Researcher: The target is a DUF4327 domain-containing protein from Nostocales, possibly just one domain of it: MIQQVIHPMVKLQRNVQSLVESNIIKPNDRIWKIALLYGDEWQHWKQELLDFGFSTQDPIGDLLAVEKWDDD

The starting binder is a nanobody: EVQLVESGGGLVQPGGSLRLSCAASGRISIRYAWAWFRQAPGQEREFVAGIRRIVSTTLYADSVRGRFTNSRDNSKNTLYLQMNSLRAEDTAVYYCAAGRFDAYGLRYPPENMAYWGQGTLVTVSS

A model of the two together, with the target as the first chain:
């Protein structure tokens, strides 16, 4: 593994994937449902998602489908 | 530096179809979106359709919703616009652009576009 540190967005993906696998949320749910689970930490994650071009109205499945968070 | 090249324009009768392509010379930033704009003579450039590189949801202008389909092929660095049920009002130069989606306004502002193609002419005439 060439990366020394896991990209912060990968950590978010893994946590959200776990919630989907546990049937707490569904891939067709909107991203804003994650806010209900993150409380005060949500403002940080919301800003990161917006910087990547996500809207809080996008489906969670689109977040989970991202394979790379770095340009090349 | 990324270059955008549109193709597929032409003359078509009302009710007809055309498929536009926009080829990029390299990968568009993961933080960017792709969009189609158009400009008729004497009009300002207007948004037609857009899709973000990282998110598959497409936004359409009301005037084209249900008639136009926007899609991308990331492996070919290509954006497509399938235009069906064409009307005289669709006559314009169509431009491909790439830049930042405004996630707060849910918009593709032309001022946020970093790259523009040279355009391809679509003429819808009986």
């Amino acid at each position: 593994m060439i990366q020394q540190v896991i990209h912060p967005m990968v950590k978010l993906q893994r946590n959200v994937q776990s919630l989907v696998e546990s049937n707490i949320i569904k891939p067709n749910d909107r991203i804003w449902k994650i806010a209900l689970l993150y409380g005060d930490e949500w403002q940080h994650w919301k800003q990161e998602l917006l910087d990547f071009g996500f809207s809080t109205q996008d489906p969670i499945g689109d977040l989970l489908a991202v394979e790379k968070w770095d340009d090349d | 530096e990324v270059q955008l090249v549109e193709s597929g324009g032409g003359l078509v009768q009302p009710g007809g179809s055309l498929r536009l392509s926009c080829a990029a010379s390299g990968r568009i930033s993961i933080r960017y979106a792709w969009a189609w704009f158009r400009q008729a003579p004497g009009q300002e450039r207007e948004f037609v359709a857009g899709i973000r590189r990282i998110v598959s949801t497409t936004l359409y202008a009301d005037s084209v919703r249900g008639r136009f389909t926007n899609s991308r092929d990331n492996s070919k660095n290509t954006l497509y616009l399938q235009m069906n049920s064409l009307r005289a009002e669709d006559t314009a130069v169509y431009y491909c652009a790439a830049g930042r989606f405004d996630a707060y306004g849910l918009r593709y502002p032309p001022e946020n576009m970093a790259y523009w193609g040279q355009g391809t002419l679509v003429t819808v005439s009986s």

With residues numbered sequentially along each chain, not by an antibody scheme, how does it sit?

Modeller: Every structure and binding effect here is a computed estimate that experiments would have to confirm. The binder meets an acidic surface with exposed hydrophobic side chains. In CDR1, Ile30 rests against target Phe52, Trp69 and Asp71, and both its backbone and Ser29 hydrogen-bond to that aspartate. In CDR2, Ile54 nestles among target Phe52, Phe54, Val66 and Trp69, Arg52 forms a salt bridge with target Asp58, and Ser56 hydrogen-bonds to target Asp62. In CDR3, Arg100 bonds to the backbone of target Asp51, and Tyr104 leans on target Leu50.

Researcher: The first candidate combines R31K, I54L and L106R. Binder Arg31 lies against target Phe52, Ile54 sits in that hydrophobic cluster, and Leu106 grazes target Ser55 and Gln57. Is the effect on affinity positive, negative or null?

Modeller: Strongly positive, by prediction, so this becomes the running best. Lys31 touches target Asp51 as well as Phe52, and Leu54 keeps the same neighbours. Arg106 hydrogen-bonds to target Ser55 and forms a salt bridge with Asp58, while binder Phe101 and Ala103 gain contacts. The added charge pairing plausibly helps, though the substitutions share the credit.

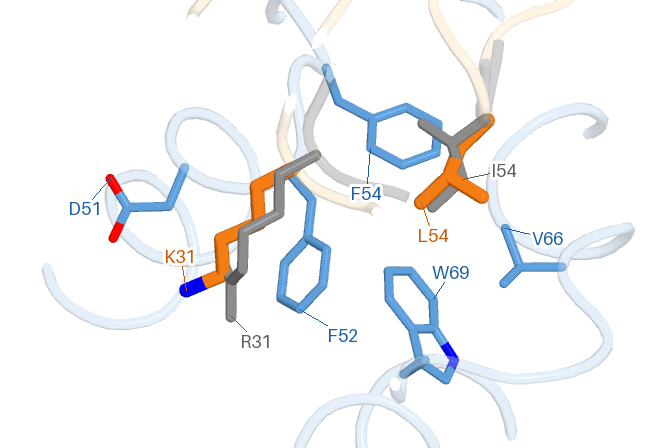
I54L and R31K, with old side chains gray, new ones orange, and target Asp51, Phe52, Phe54, Val66 and Trp69 blue. Each close-up shows one of several predicted models, with close polar atoms joined by dashes; some don't hold up in repeat predictions, and the text doesn't count them.

Researcher: Binder Lys31 touches target Asp51 and Phe52, Leu54 occupies the cluster, and Ser56 bonds to target Asp62. Would K31E, L54V and S56N strengthen the grip?

Modeller: No, the predicted grip is far weaker, and no reliable binding arrangement emerges. Glutamate may be repelled by target Asp51, and the shorter valine may underfill the cluster.

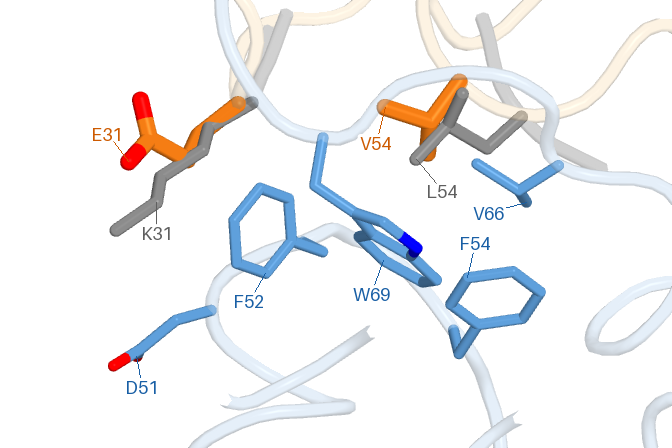
L54V and K31E near target Asp51, Phe52, Phe54, Val66 and Trp69.

Researcher: Would I30R, Y104F and R106Y hurt how the binder sticks? Its Ile30 rests on target Phe52, Trp69 and Asp71, Tyr104 now just skims Lys46 and Leu50, and Arg106 pairs with Asp58.

Modeller: Yes, they are predicted to hurt. Arg30 loses target Phe52 and brings its positive charge close to Lys68. Phe104 settles against target Leu50, but Tyr106 offers Asp58 a hydrogen bond in place of a salt bridge. Poorer charge matching is a likely cost, even though the surface is mostly acidic.

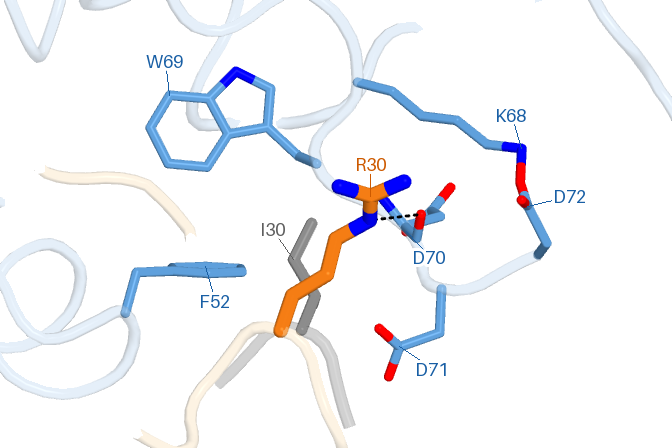
I30R beside target Phe52, Lys68, Trp69 and Asp71.

Researcher: Binder Ile28 brushes target Asp71, Arg52 bonds to Asp58 and the Gly53 backbone, and Phe101 lies against Gly53. Which direction does binding move with I28Y, R52K and F101H?

Modeller: Sharply downward in the prediction, with the binder's placement left uncertain. Lysine keeps the charge but lacks arginine's broad hydrogen-bonding head, so it may not serve both target partners. The other substitutions could also be responsible.

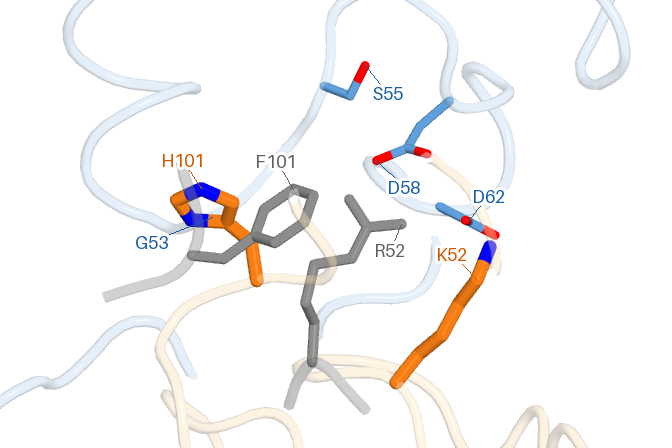
R52K and F101H with target Gly53, Ser55, Asp58 and Asp62.

Researcher: Binder Tyr104 only skims target Lys46 and Leu50, and Pro109 has no lasting contact. Do Y104Q and P109L undermine what the running best does well?

Modeller: No, they are predicted to build on it, and both carry forward. Gln104 just grazes target Leu50, and Leu109 has no steady partner either. The contacts don't explain the gain.

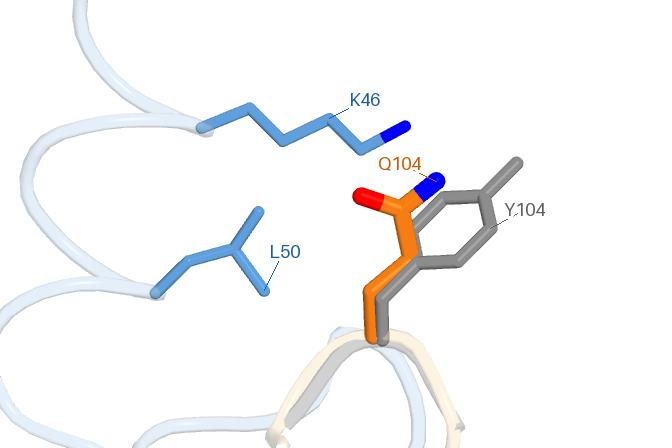
Y104Q next to target Lys46 and Leu50.

Researcher: Binder Val55 sits against target Phe54 and Asp58, with Gln104 at the edge of Leu50. Do V55W and Q104D make the association less stable?

Modeller: Yes, the modelled association is far less stable, and no dependable pose is found. Tryptophan may be too bulky for valine's space, and aspartate adds negative charge facing an acidic target.

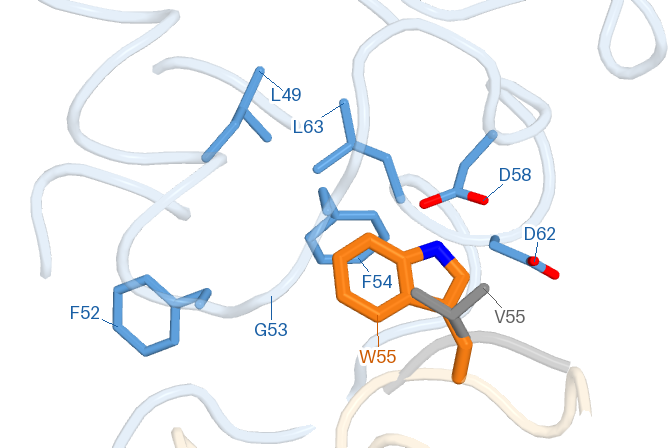
V55W laid onto the earlier design's pose, near target Phe54, Asp58 and Asp62.

Researcher: Take L54V with R100H. Binder Leu54 contacts target Phe52, Phe54, Val66 and Trp69, and Arg100 bonds to the Asp51 backbone. Is the effect positive, negative or null?

Modeller: The computed effect is strongly negative. Val54 no longer reaches target Trp69, His100 loses the backbone bond, and binder Ser56 lets go of target Asp62. New salt bridges, from binder Lys31 to Asp51 and binder Arg53 to Asp71, apparently cannot make up for this.

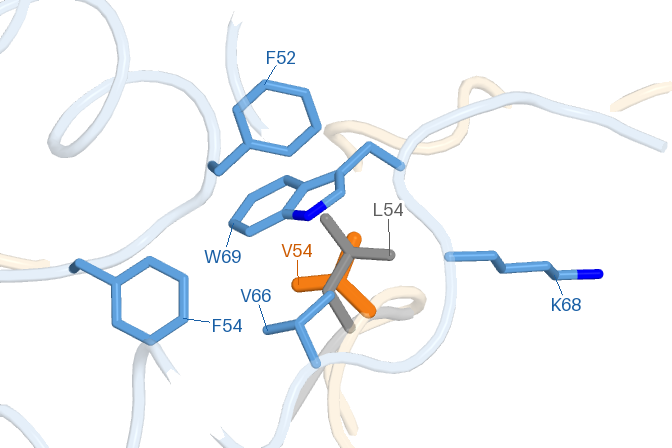
L54V among target Phe52, Phe54, Val66 and Trp69, with the old binder laid onto the new pose.

Researcher: Binder Lys31 lies along target Asp51 and Phe52, Leu54 is in the cluster, and Thr57 brushes Asp62. Would K31F, L54V and T57Y tighten the hold?

Modeller: No, the expected hold is much weaker, and the complex has no well-defined arrangement. Phenylalanine removes a positive charge beside target Asp51. Every candidate with Val54 so far fares badly, which suggests it is too short, though it never appears alone.

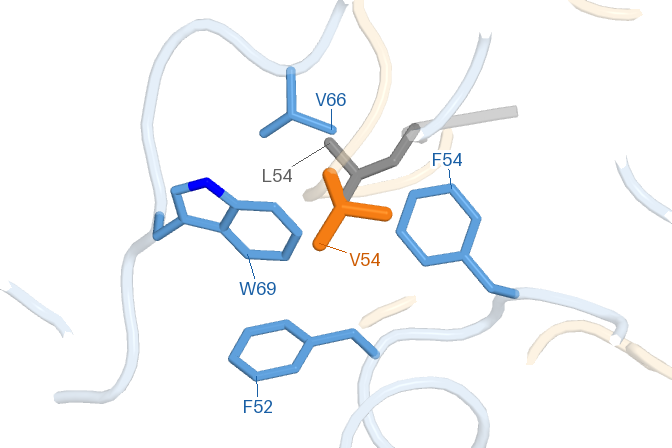
L54V with target Phe52, Phe54, Val66 and Trp69.

Researcher: Would S29H, L54M and F101N hurt binding? Binder Ser29 and Phe101 now only graze target Asp71 and Gly53 respectively, while Leu54 keeps its hydrophobic neighbours.

Modeller: Yes, they are predicted to hurt badly, leaving no trustworthy pose to inspect. Methionine is hydrophobic but unbranched and more flexible, so it might fit the cluster less snugly. The cause can't be assigned to one substitution.

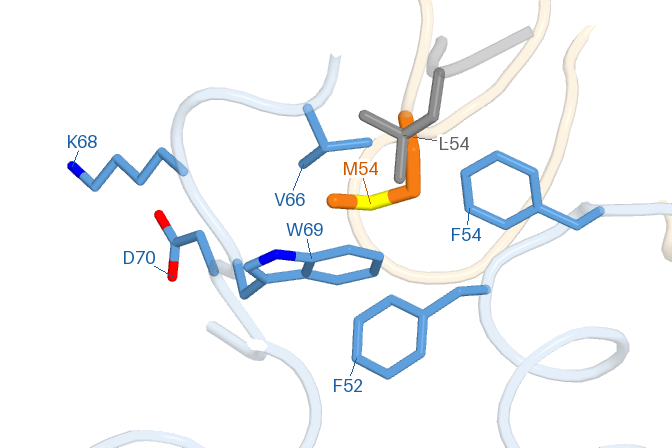
L54M near target Phe52, Phe54, Val66 and Trp69.

Researcher: Binder Ile30 touches target Phe52, Trp69 and Asp71, and Arg106 currently lies along Ser55 and Gln57. Which way does binding move with I30E and R106G?

Modeller: Downward, as modelled. Glu30 keeps target Trp69 and bonds to the Asp70 backbone, but loses Phe52 and Asp71. Gly106 has no side chain to reach the target. Lost packing and added negative charge near the acidic tail probably both count.

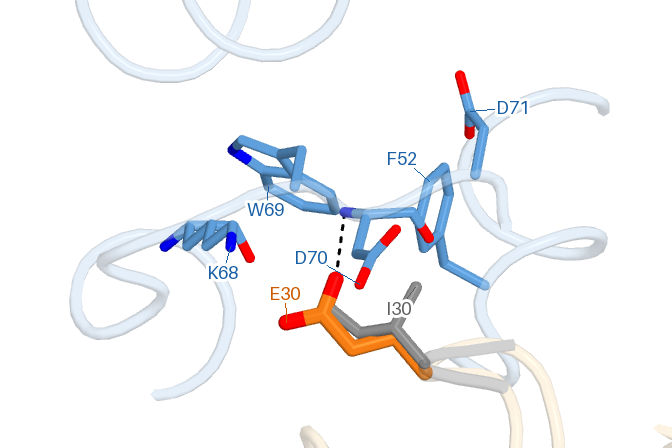
I30E beside target Phe52, Trp69, Asp70 and Asp71.

Researcher: Binder Ser29 is at the fringe of target Asp71, and Arg53 has no stable partner. Do S29R and R53Q undermine the running best?

Modeller: No, predicted binding improves, making this the new running best. Arg29 still only brushes target Asp71, and Gln53 makes no persistent contact. Moving a positive charge toward the acidic tail might help, but no new contact accounts for the result.

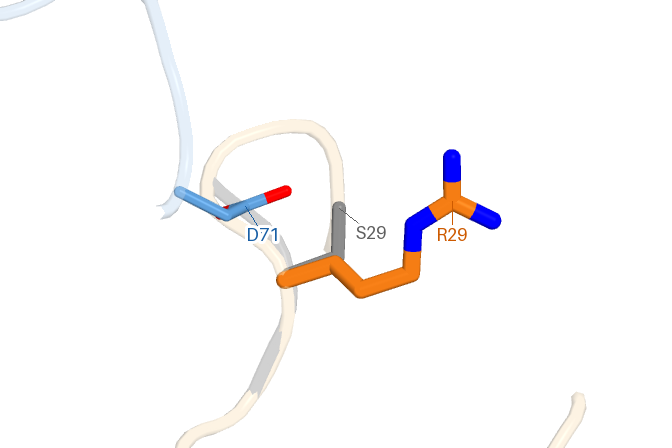
S29R near target Asp71.

Researcher: Binder Arg27 skims target Asp71 and Asp72, and Ala103 tucks against Leu50 and Gly53. Do R27G and A103R destabilize the association?

Modeller: Yes, computed stability falls steeply, and the binder finds no convincing position. Arginine probably crowds a spot that alanine fits closely, while glycine removes a positive charge near the acidic tail.

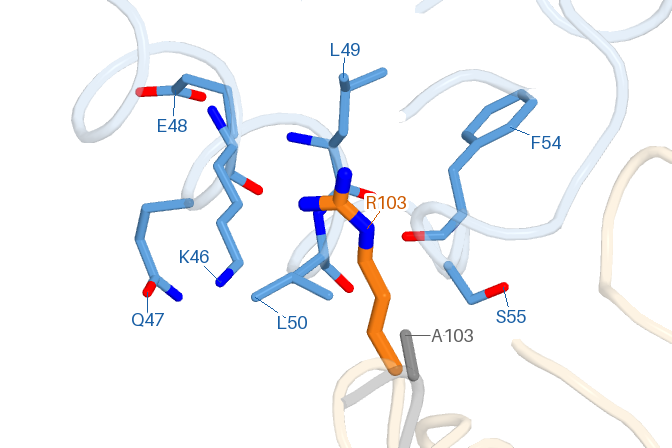
A103R laid onto the earlier design's pose, near target Lys46, Leu50, Phe54 and Ser55.

Researcher: What is the effect on affinity of K31D and A103V? Binder Lys31 adjoins target Asp51 and Phe52, and Ala103 meets Leu50 and Gly53.

Modeller: Strongly negative in the prediction, and the docking is unresolved. Aspartate would face target Asp51 with a like charge, as glutamate would. Even valine may be too large at binder position 103, although this pairing can't establish that.

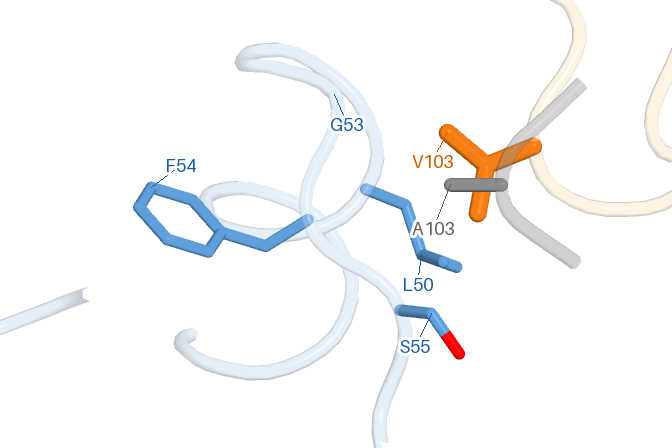
A103V with target Leu50, Gly53, Phe54 and Ser55.

Researcher: Binder Ile30 now rests on target Trp69 and Asp71, and Leu54 sits in the cluster. Would I30M and L54M strengthen the grip?

Modeller: No, the modelled grip weakens greatly. Met54 keeps leucine's neighbours, but Met30 retains only its backbone bond to target Asp71, and binder Lys31 slips off Asp51. Side-chain shape seems to matter here, beyond simply being hydrophobic.

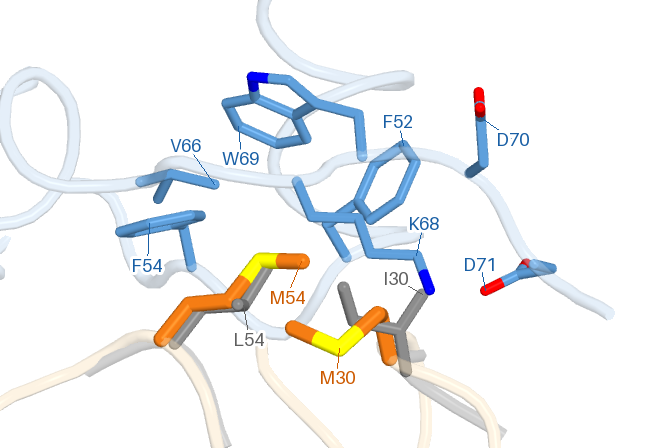
L54M and I30M among target Phe52, Phe54, Val66, Trp69 and Asp71.

Researcher: Binder Ile28 grazes target Asp71, Arg52 holds Asp58 and the Gly53 backbone, and Arg100 bonds to the Asp51 backbone. Would I28L, R52Y and R100Y hurt?

Modeller: Yes, they are expected to hurt severely, and no credible pose remains. Tyrosine can't form a salt bridge, and its rigid ring is unlikely to reproduce either arginine's bonds to the target backbone.

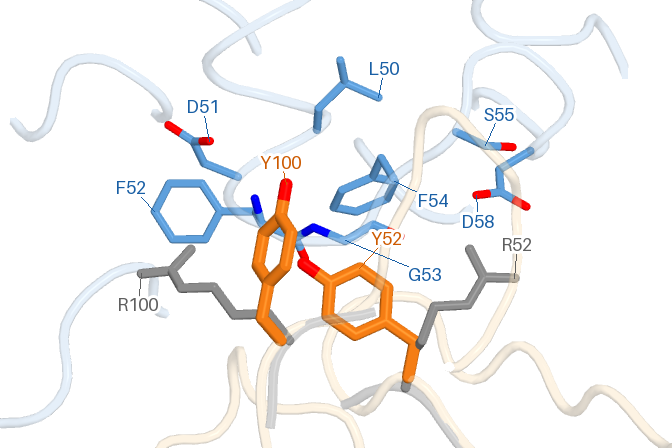
R52Y and R100Y laid onto the earlier design's pose, near target Asp51, Gly53 and Asp58.

Researcher: Binder Arg27 lightly touches target Asp71 and Asp72, and Ile28 brushes Asp71. Where does binding go with R27Y and I28Q?

Modeller: Far downward, by prediction. Tyr27 has no steady contact, and Gln28 still brushes target Asp71. Such small contact changes hardly explain the drop. Lost attraction to the acidic tail or an altered CDR1 shape might.

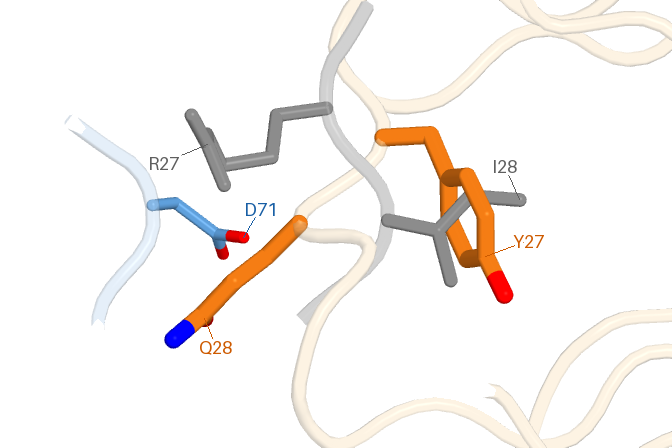
R27Y and I28Q near target Asp71, with the old binder laid onto the new pose.

Researcher: Which design is best overall?

Modeller: The one carrying S29R, R31K, R53Q, I54L, Y104Q, L106R and P109L. It is predicted to bind far better than the start, with a confidently modelled interface.

Its sequence is: EVQLVESGGGLVQPGGSLRLSCAASGRIRIKYAWAWFRQAPGQEREFVAGIRQLVSTTLYADSVRGRFTNSRDNSKNTLYLQMNSLRAEDTAVYYCAAGRFDAQGRRYLPENMAYWGQGTLVTVSS

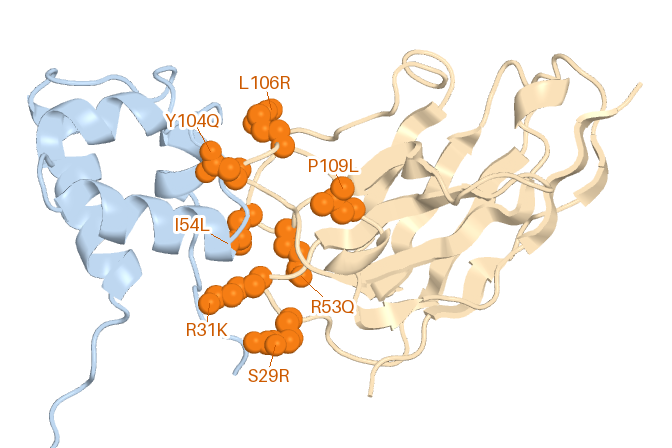
The whole final complex, with the target pale blue, the binder pale orange, and side chains that differ from the start as orange spheres.

Researcher: What does this target want from a binder?

Modeller: The predictions favor branched hydrophobic side chains at the core: binder Leu54 among target Phe52, Phe54, Val66 and Trp69, and Ile30 against Trp69, with its backbone bonded to Asp71. Around these they favor positive and hydrogen-bonding groups: binder Arg52 and Arg106 at target Asp58, Lys31 beside Asp51, Arg100 at the Asp51 backbone, and Ser56 at Asp62. Small side chains seem to suit binder positions 55 and 103, and Arg27 looks worth keeping near the acidic tail.

They disfavor acidic residues at binder positions 30, 31 and 104, arginine at 30 beside target Lys68, valine or methionine at 54, extra bulk at 55 or 103, and replacing Arg52, Arg100 or Arg106. Because every candidate changes several residues together, each of these preferences remains an inference.